Fitting a minibinder to a Ferrimonas acetyltransferase

The surface this binder covers is a short helical stretch with exposed hydrophobic side chains, bordered by arginines and neighbouring strands. It belongs to a GNAT acetyltransferase domain-containing protein from Ferrimonas. All structures and binding changes here come from computation, and none has been checked by measurement.

The target sequence: MSCPDLICQPLEVMALPLVDRFYRQHGGKDRCRRHDRVWVARRQGRMVAVARRVPLESHWVLRGLLVDDTERRQGVATELLQCLLEECDEPLWCFALSHLKPLYVSLGFQCLDTAAEPLPKAVAGALAAYRRSQPGLLGFIRS

The starting binder, 78 residues long: SRDEALDELVREYGVPADSEEDRADVKAFLRNVVDYLRRNRDLSPEERVAFLTRDYAGDFGISEEQIEELFDALERLA

Co-folded model of the target and the binder:
């Protein structure tokens, strides 16, 4: 039982290179940018998951969620995102495929296919760009 | 040079690196640690090393004793 040993916390900027290594080692294509705000989950000191708050003009987007395959289906993503959201006083956008909708809704995100409000221009542009390679992406917002 | 010293430390302490890109990322982190140590001289060397060991020992795949020795070496390089 290693759930009590999971620690989720923000990551200091000096350690961002270790996140880039984590992405590479786990098949991720993401790399950190200078202004990204990063949270990690560690089990017994070992990094097992990462997620980032990435600036997009005046908005924030949740990007780069990656969980070590050996840790899947143990609630790691939920715990990591809960920790990240506790320190998030501003609206947070997310783009995800429909099978992830239950996860994001459980965390307080609202799926845009049920919302009446139009997307901010920068967010709409980003979603359109991502949809070129992943046409099924849905938009989510948490206030 | 400093870059050569960092390369030697990565090899000397056996920090795992599956590829040259992984090795470069580890080295970049160690350089950031040296910069941190230079900027934060208000704490004792022991306190700074203990703090770094606590937060990062698990990210390296070597023993806690070895990572503490590595951070001590970085402190001396700073």
């Amino acid at each position: 039982m290693s759930c009590p040993d999971l620690i989720c916390q923000p990551l200091e900027v000096m350690a961002l290179p270790l996140v880039d290594r984590f992405y590479r080692q786990h098949g991720g294509k993401d790399r950190c940018r200078r202004h990204d705000r990063v949270w990690v989950a560690r089990r017994q000191g070992r990094m097992v998951a990462v997620a980032r708050r990435v600036p997009l003009e005046s908005h924030w987007v949740l990007r780069g969620l990656l969980v070590d395959d050996t840790e899947r289906r143990q609630g790691v993503a939920t715990e990591l995102l809960q920790c990240l959201l506790e320190e998030c006083d501003e609206p947070l956008w997310c783009f995800a495929l429909s099978h992830l909708k239950p996860l994001y809704v459980s965390l307080g995100f609202q799926c845009l296919d049920t919302a009446a409000e139009p997307l901010p221009k920068a967010v709409a542009g980003a979603l359109a760009a991502y949809r070129r390679s992943q046409p099924g992406l849905l938009g989510f917002i948490r206030s | 040079s400093r870059d050569e010293a960092l390369d030697e430390l990565v090899r000397e302490y056996g920090v795992p690196a599956d590829s040259e890109e992984d090795r470069a990322d580890v080295k970049a982190f160690l350089r950031n640690v040296v910069d941190y140590l230079r900027r934060n001289r208000d704490l004792s060397p022991e306190e700074r090393v203990a703090f770094l060991t606590r937060d990062y020992a698990g990210d390296f795949g070597i023993s806690e004793e070895q990572i503490e020795e590595l951070f001590d070496a970085l402190e001396r390089l700073a």

The binder's second and third helices lie over the target's Met14, Ala15, Pro17 and Leu18, while its acidic residues reach the target's Arg21, Arg24, Arg31 and Arg42. Each trial makes one or two replacements in the binder and is compared with the current lead, the best design so far.

What happens on changing alanine 28 to methionine? Predicted binding is essentially unchanged. Both side chains rest against the target's Pro17 from the second helix, and the longer one finds no additional partner.

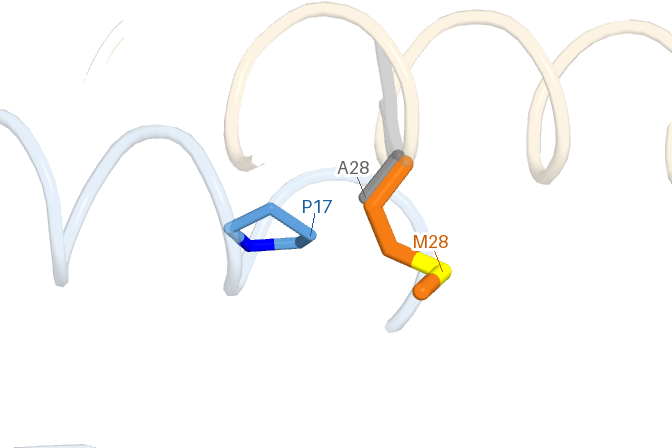
Alanine 28 to methionine beside Pro17, with the old side chain gray, the new one orange and target residues blue. Only one of the repeated predictions is pictured each time, with dashes for its possible hydrogen bonds; the text goes by what most predictions agree on, which may be fewer bonds.

What about aspartate 25 to leucine, on the same helix? Predicted affinity is higher, and this design becomes the current lead. The aspartate forms salt bridges with the target's Arg24 and Arg31, but also sits near its negatively charged Asp20. Leucine gives up those bridges and a hydrogen bond to the target's Arg21 backbone, and lies against Pro17, Asp20 and Arg21. The binder's Ser19 also gains a hydrogen bond to the target's Arg24. Relief of charge repulsion and better nonpolar packing probably outweigh the losses.

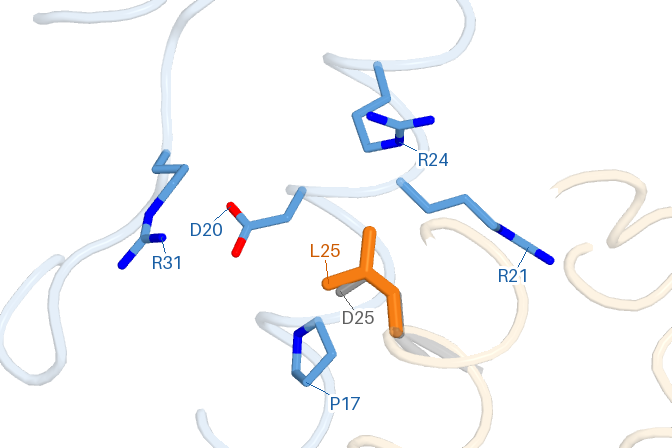
Aspartate 25 to leucine, with the target's Pro17, Asp20, Arg21, Arg24 and Arg31.

How does alanine 28 to serine fare alongside leucine 52 to alanine? Predicted affinity stays about level. Serine keeps the contact with the target's Pro17, and Leu52, on the binder's third helix, only grazes the target's Met14 before it is shortened. The binder's Tyr56 slips off Met14 too, with no evident net cost.

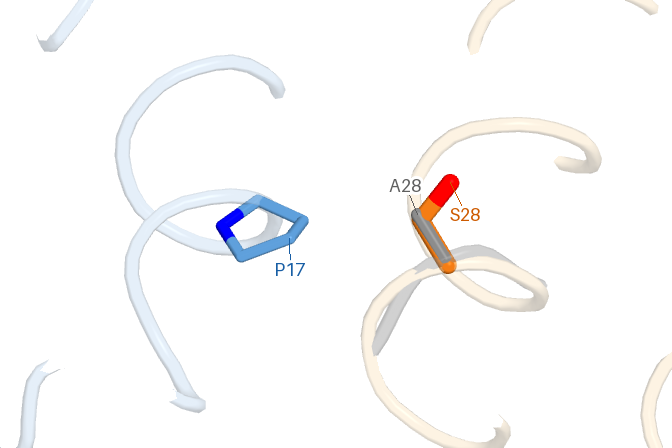
Alanine 28 to serine next to the target's Pro17.

And alanine 28 to valine? This design is predicted to bind more weakly. Valine still meets the target's Pro17, but the binder's Tyr56 and Asp59 lose their packing against Met14 and Leu18, respectively, although Asp59 gains a hydrogen bond to the target's Met47 backbone. Since methionine is tolerated, size is an unlikely cause. Valine branches close to the backbone, which may sit poorly in this helix.

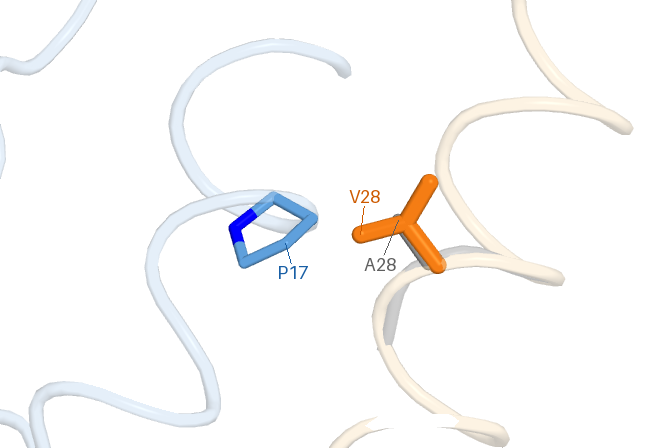
Alanine 28 to valine next to the target's Pro17.

What comes of pairing phenylalanine 29 to alanine with aspartate 55 to asparagine? Predicted binding is far weaker. The phenylalanine ring spans the target's Met14, Ala15, Pro17 and Leu18, whereas alanine reaches only the last two. Asn55 picks up contacts with the target's Glu12 and Arg42, and the binder's Phe60 meets Leu18. Uncovering part of the hydrophobic patch is the likelier cause, though the two replacements are not separated here.

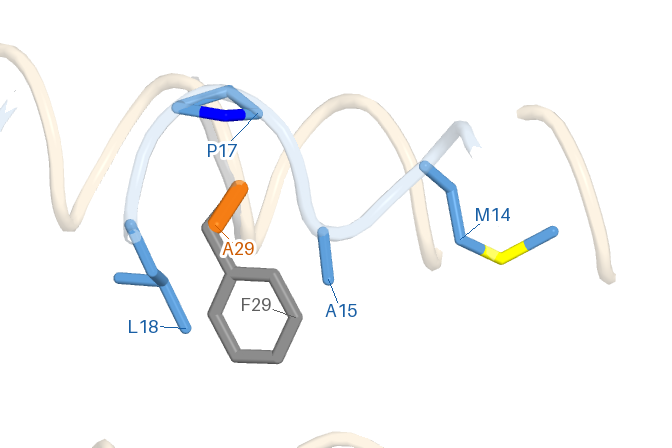
Phenylalanine 29 to alanine over the target's Met14, Ala15, Pro17 and Leu18.

What does aspartate 59 to tyrosine do on the third helix? It is expected to reduce affinity. Tyrosine keeps the contacts with the target's Leu18 and Arg21 and adds packing against Arg42 and Met47, but the salt bridge to Arg42 becomes a hydrogen bond. The charge pair seems to be worth more than the extra surface.

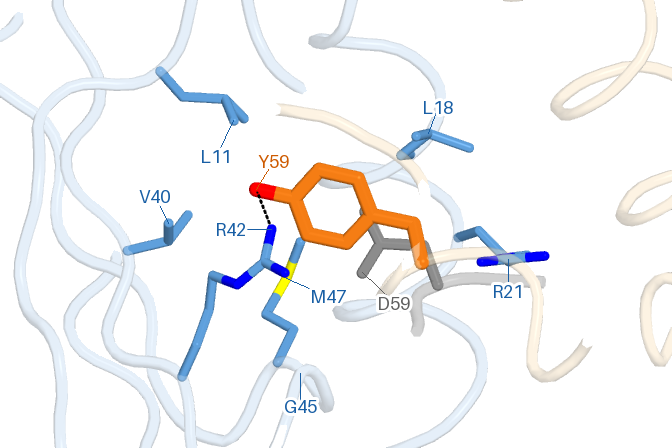
Aspartate 59 to tyrosine among target residues including Leu18, Arg21, Arg42 and Met47.

How about glutamate 21 to isoleucine? Predicted affinity is lower. Both residues lie against the target's Arg24, but only glutamate forms a salt bridge. The cost could come from that loss, or from putting a branched, hydrophobic side chain at a polar spot on the helix.

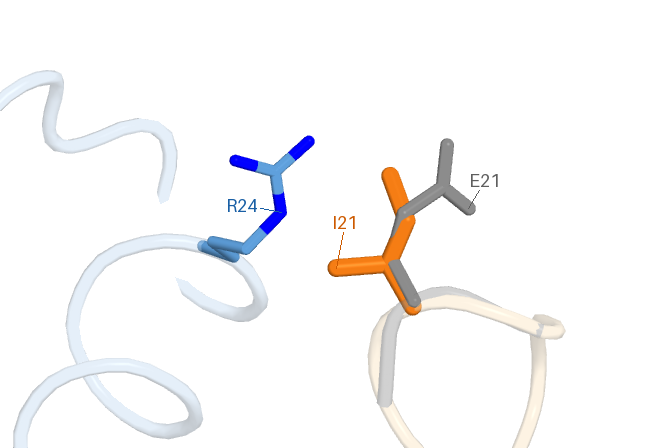
Glutamate 21 to isoleucine beside the target's Arg24.

What follows from phenylalanine 29 to methionine with glutamate 65 to arginine? The pair is predicted to bind more weakly. Methionine reaches the target's Met14, Ala15 and Leu18 but misses Pro17, and the binder's Tyr56 leaves Met14. Position 65, on the fourth helix, has no lasting target contact in either form. A flexible chain may cover the patch less well than a flat ring, although the charge reversal could also contribute.

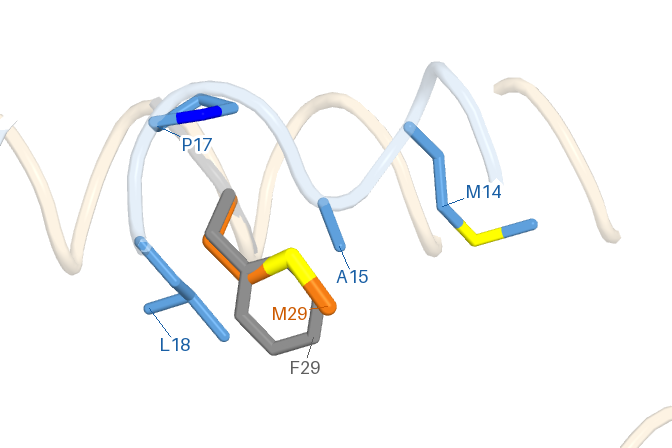
Phenylalanine 29 to methionine, with the target's Met14, Ala15, Pro17 and Leu18.

What is the effect of aspartate 22 to tryptophan? Predicted affinity is much lower. The aspartate lies against the target's Arg21 and pairs with Arg24, while tryptophan touches only Gln25. The binder's Ser19 and Glu21 also lose contacts with Arg24, and its Tyr56 with Met14. The bulky ring apparently disrupts the polar network around that arginine.

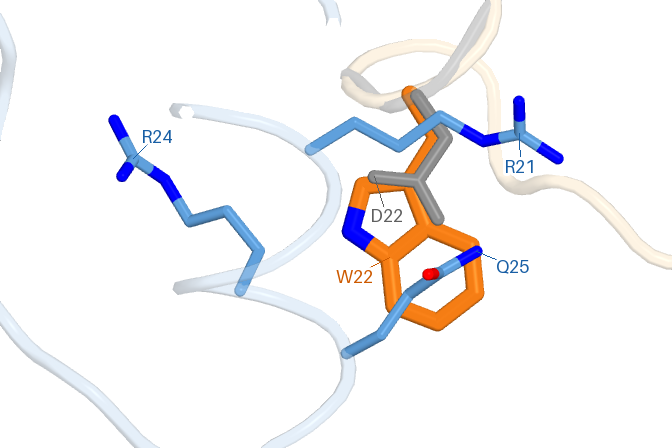
Aspartate 22 to tryptophan near the target's Arg21, Arg24 and Gln25.

What if phenylalanine 29 to isoleucine is combined with glycine 58 to glutamate? Predicted binding is far weaker, and the binder cannot be placed reliably on the target, so there are no new contacts to read. Isoleucine may fill the ring's place poorly, or glutamate may crowd the spot where glycine skims the target's Gly45 and Arg46.

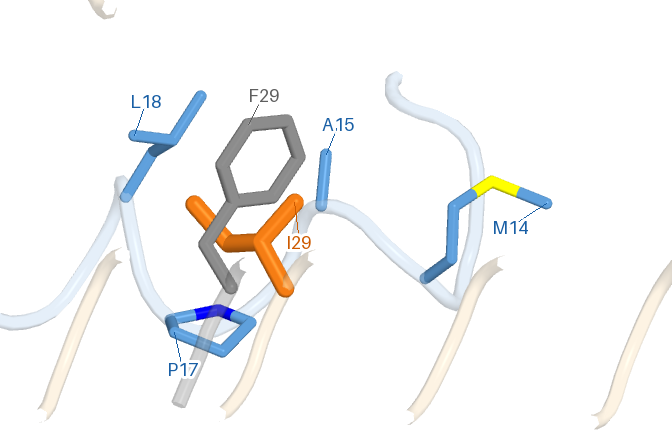
Phenylalanine 29 to isoleucine, shown with the target's Met14, Ala15, Pro17 and Leu18.

How does the design respond to leucine 25 to proline? Its predicted affinity is lower. Proline still touches the target's Pro17 and Arg21 but no longer Asp20, and the binder's Ser19 and Glu21 lose their polar links to Arg24. New contacts from the third helix do not make up for this. Proline lacks a backbone amide hydrogen and probably distorts the second helix.

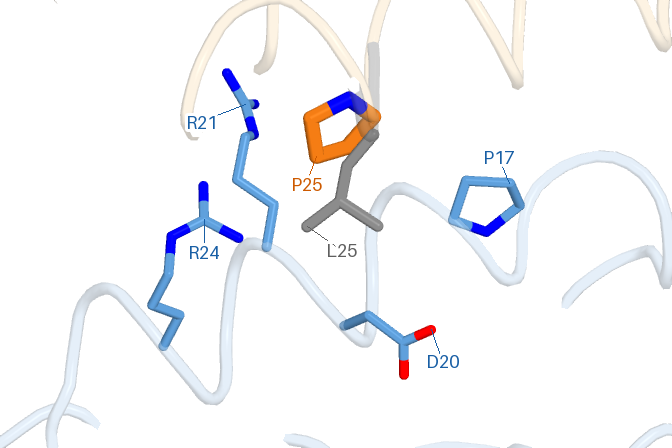
Leucine 25 to proline, with the target's Pro17, Asp20, Arg21 and Arg24.

What about phenylalanine 29 to tryptophan? The design is predicted to bind much more weakly. The larger ring keeps the target's Ala15, Pro17 and Leu18 but loses Met14, and the binder's Tyr56 and Asp59 come away from Met14 and Leu18. This single replacement suggests that the site needs a particular shape as well as hydrophobicity.

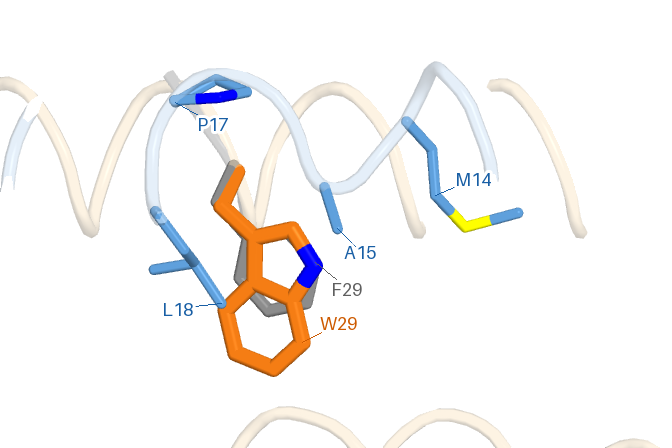
Phenylalanine 29 to tryptophan over the target's Met14, Ala15, Pro17 and Leu18.

Where do leucine 25 to valine and tyrosine 36 to phenylalanine leave the design? Predicted binding is far weaker, with no dependable model of the complex. In the current lead, Leu25 covers the target's Pro17, Asp20 and Arg21, and Tyr36 rests on its Met14. Valine is shorter than leucine and less suited to a helix, which makes it a plausible but unproven cause.

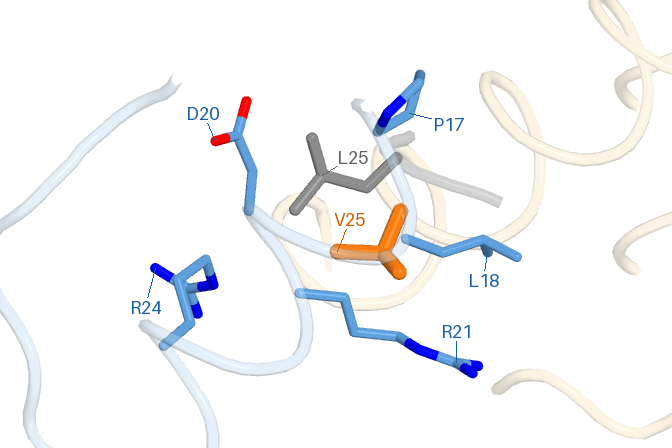
Leucine 25 to valine, laid onto the earlier design's pose, with the target's Pro17, Leu18, Asp20, Arg21 and Arg24.

What does aspartate 55 to asparagine do together with glutamate 75 to glutamine? The pair is expected to enhance affinity, and both replacements pass into the current lead. The contacts do not explain the gain: position 55 only brushes the target's Gln9 and Arg42 before and after, and position 75 makes no stable contact. Each removes a negative charge, but neither can be credited alone.

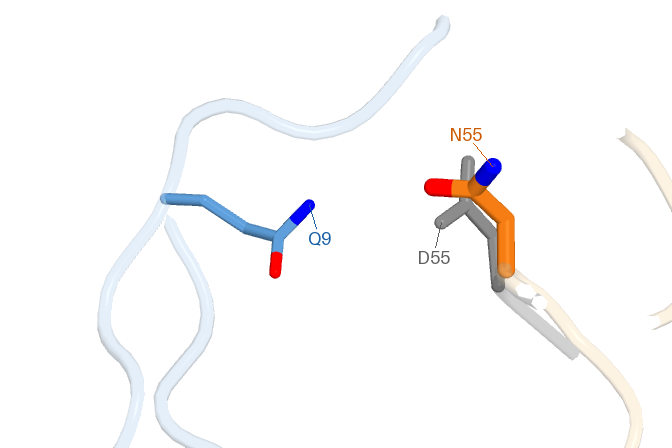
Aspartate 55 to asparagine near the target's Gln9.

What happens with tyrosine 56 to phenylalanine? Predicted binding is weaker. Tyrosine lies on the target's Met14 and Ala15, while phenylalanine holds no consistent contact. The binder's Asp59 leaves the target's Leu18, and its Phe51, Arg54 and Ala57 find new partners. The hydroxyl may help keep the third helix seated.

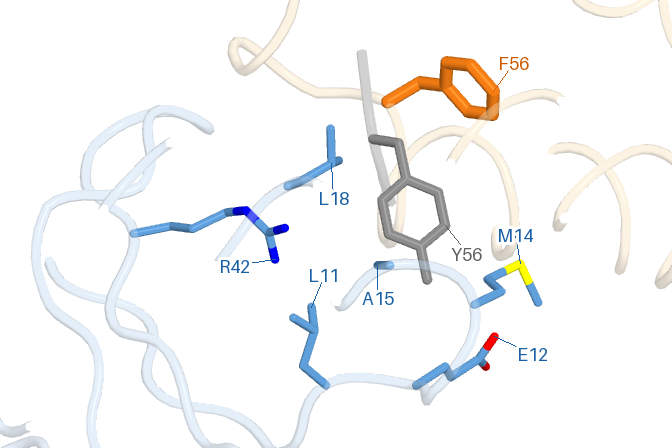
Tyrosine 56 to phenylalanine among target residues including Glu12, Met14, Ala15 and Leu18.

How do glutamate 21 to lysine and tyrosine 36 to phenylalanine fare together? Predicted affinity barely moves. Lysine still lies along the target's Arg24, with like charges in place of the salt bridge, and Phe36 stays on the target's Met14. Unless the two effects cancel, the bridge is dispensable, and isoleucine's earlier cost more likely reflects its shape or hydrophobicity. The result also points toward valine 25 as the problem in the other Phe36 pairing.

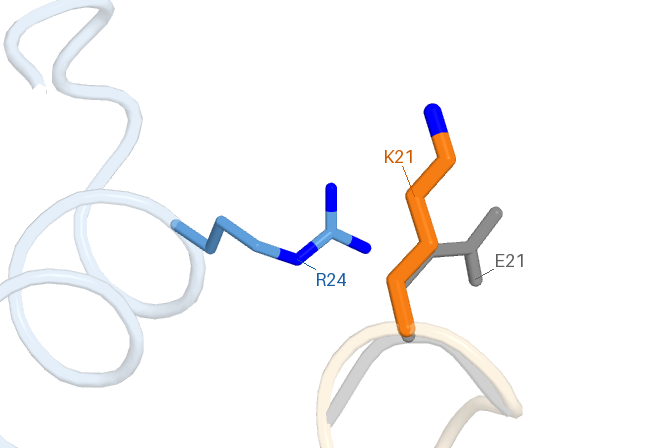
Glutamate 21 to lysine beside the target's Arg24.

And glutamate 4 to alanine? Predicted binding is about the same, so the current lead stands. This position on the first helix makes no sustained contact with the target as either residue.

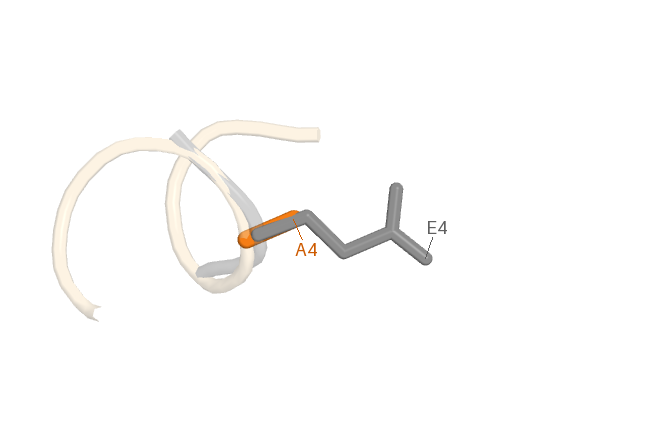
Glutamate 4 to alanine, with no target residue close enough to draw.

The best design carries aspartate 25 to leucine, aspartate 55 to asparagine and glutamate 75 to glutamine. It has a confidently modelled interface and is predicted to bind far more tightly than the starting binder.

Its sequence: SRDEALDELVREYGVPADSEEDRALVKAFLRNVVDYLRRNRDLSPEERVAFLTRNYAGDFGISEEQIEELFDALQRLA

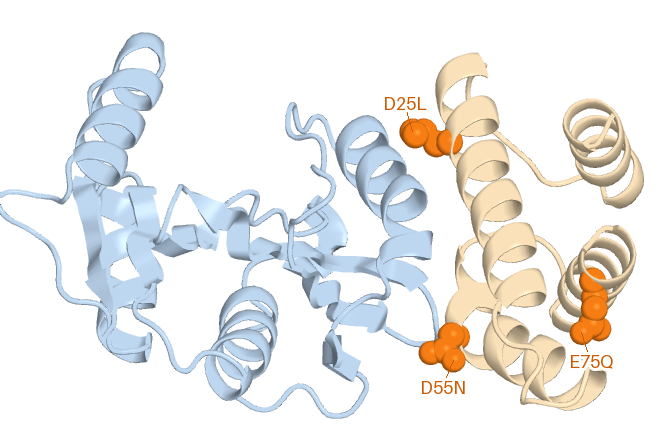
The final complex, with the target pale blue, the binder pale orange and the side chains that differ from the start as orange spheres.

For this target, the predictions favor a binder with Phe29 across the hydrophobic patch and Leu25 beside the target's Pro17 and Asp20. The binder's Tyr56 and an aromatic ring at position 36 flank the target's Met14, while its Asp22 and Asp59 supply negative charges for the target's Arg24 and Arg42. Binder position 21 appears to suit a long polar side chain, position 28 accepts alanine, serine or methionine, and neutral amides at 55 and 75 are favored as a pair. The predictions argue against an acid at 25, large rings at 22 or 59, exchanging Phe29 or Tyr56 for the alternatives tried, and proline, valine or isoleucine at the contact positions tested along the second helix.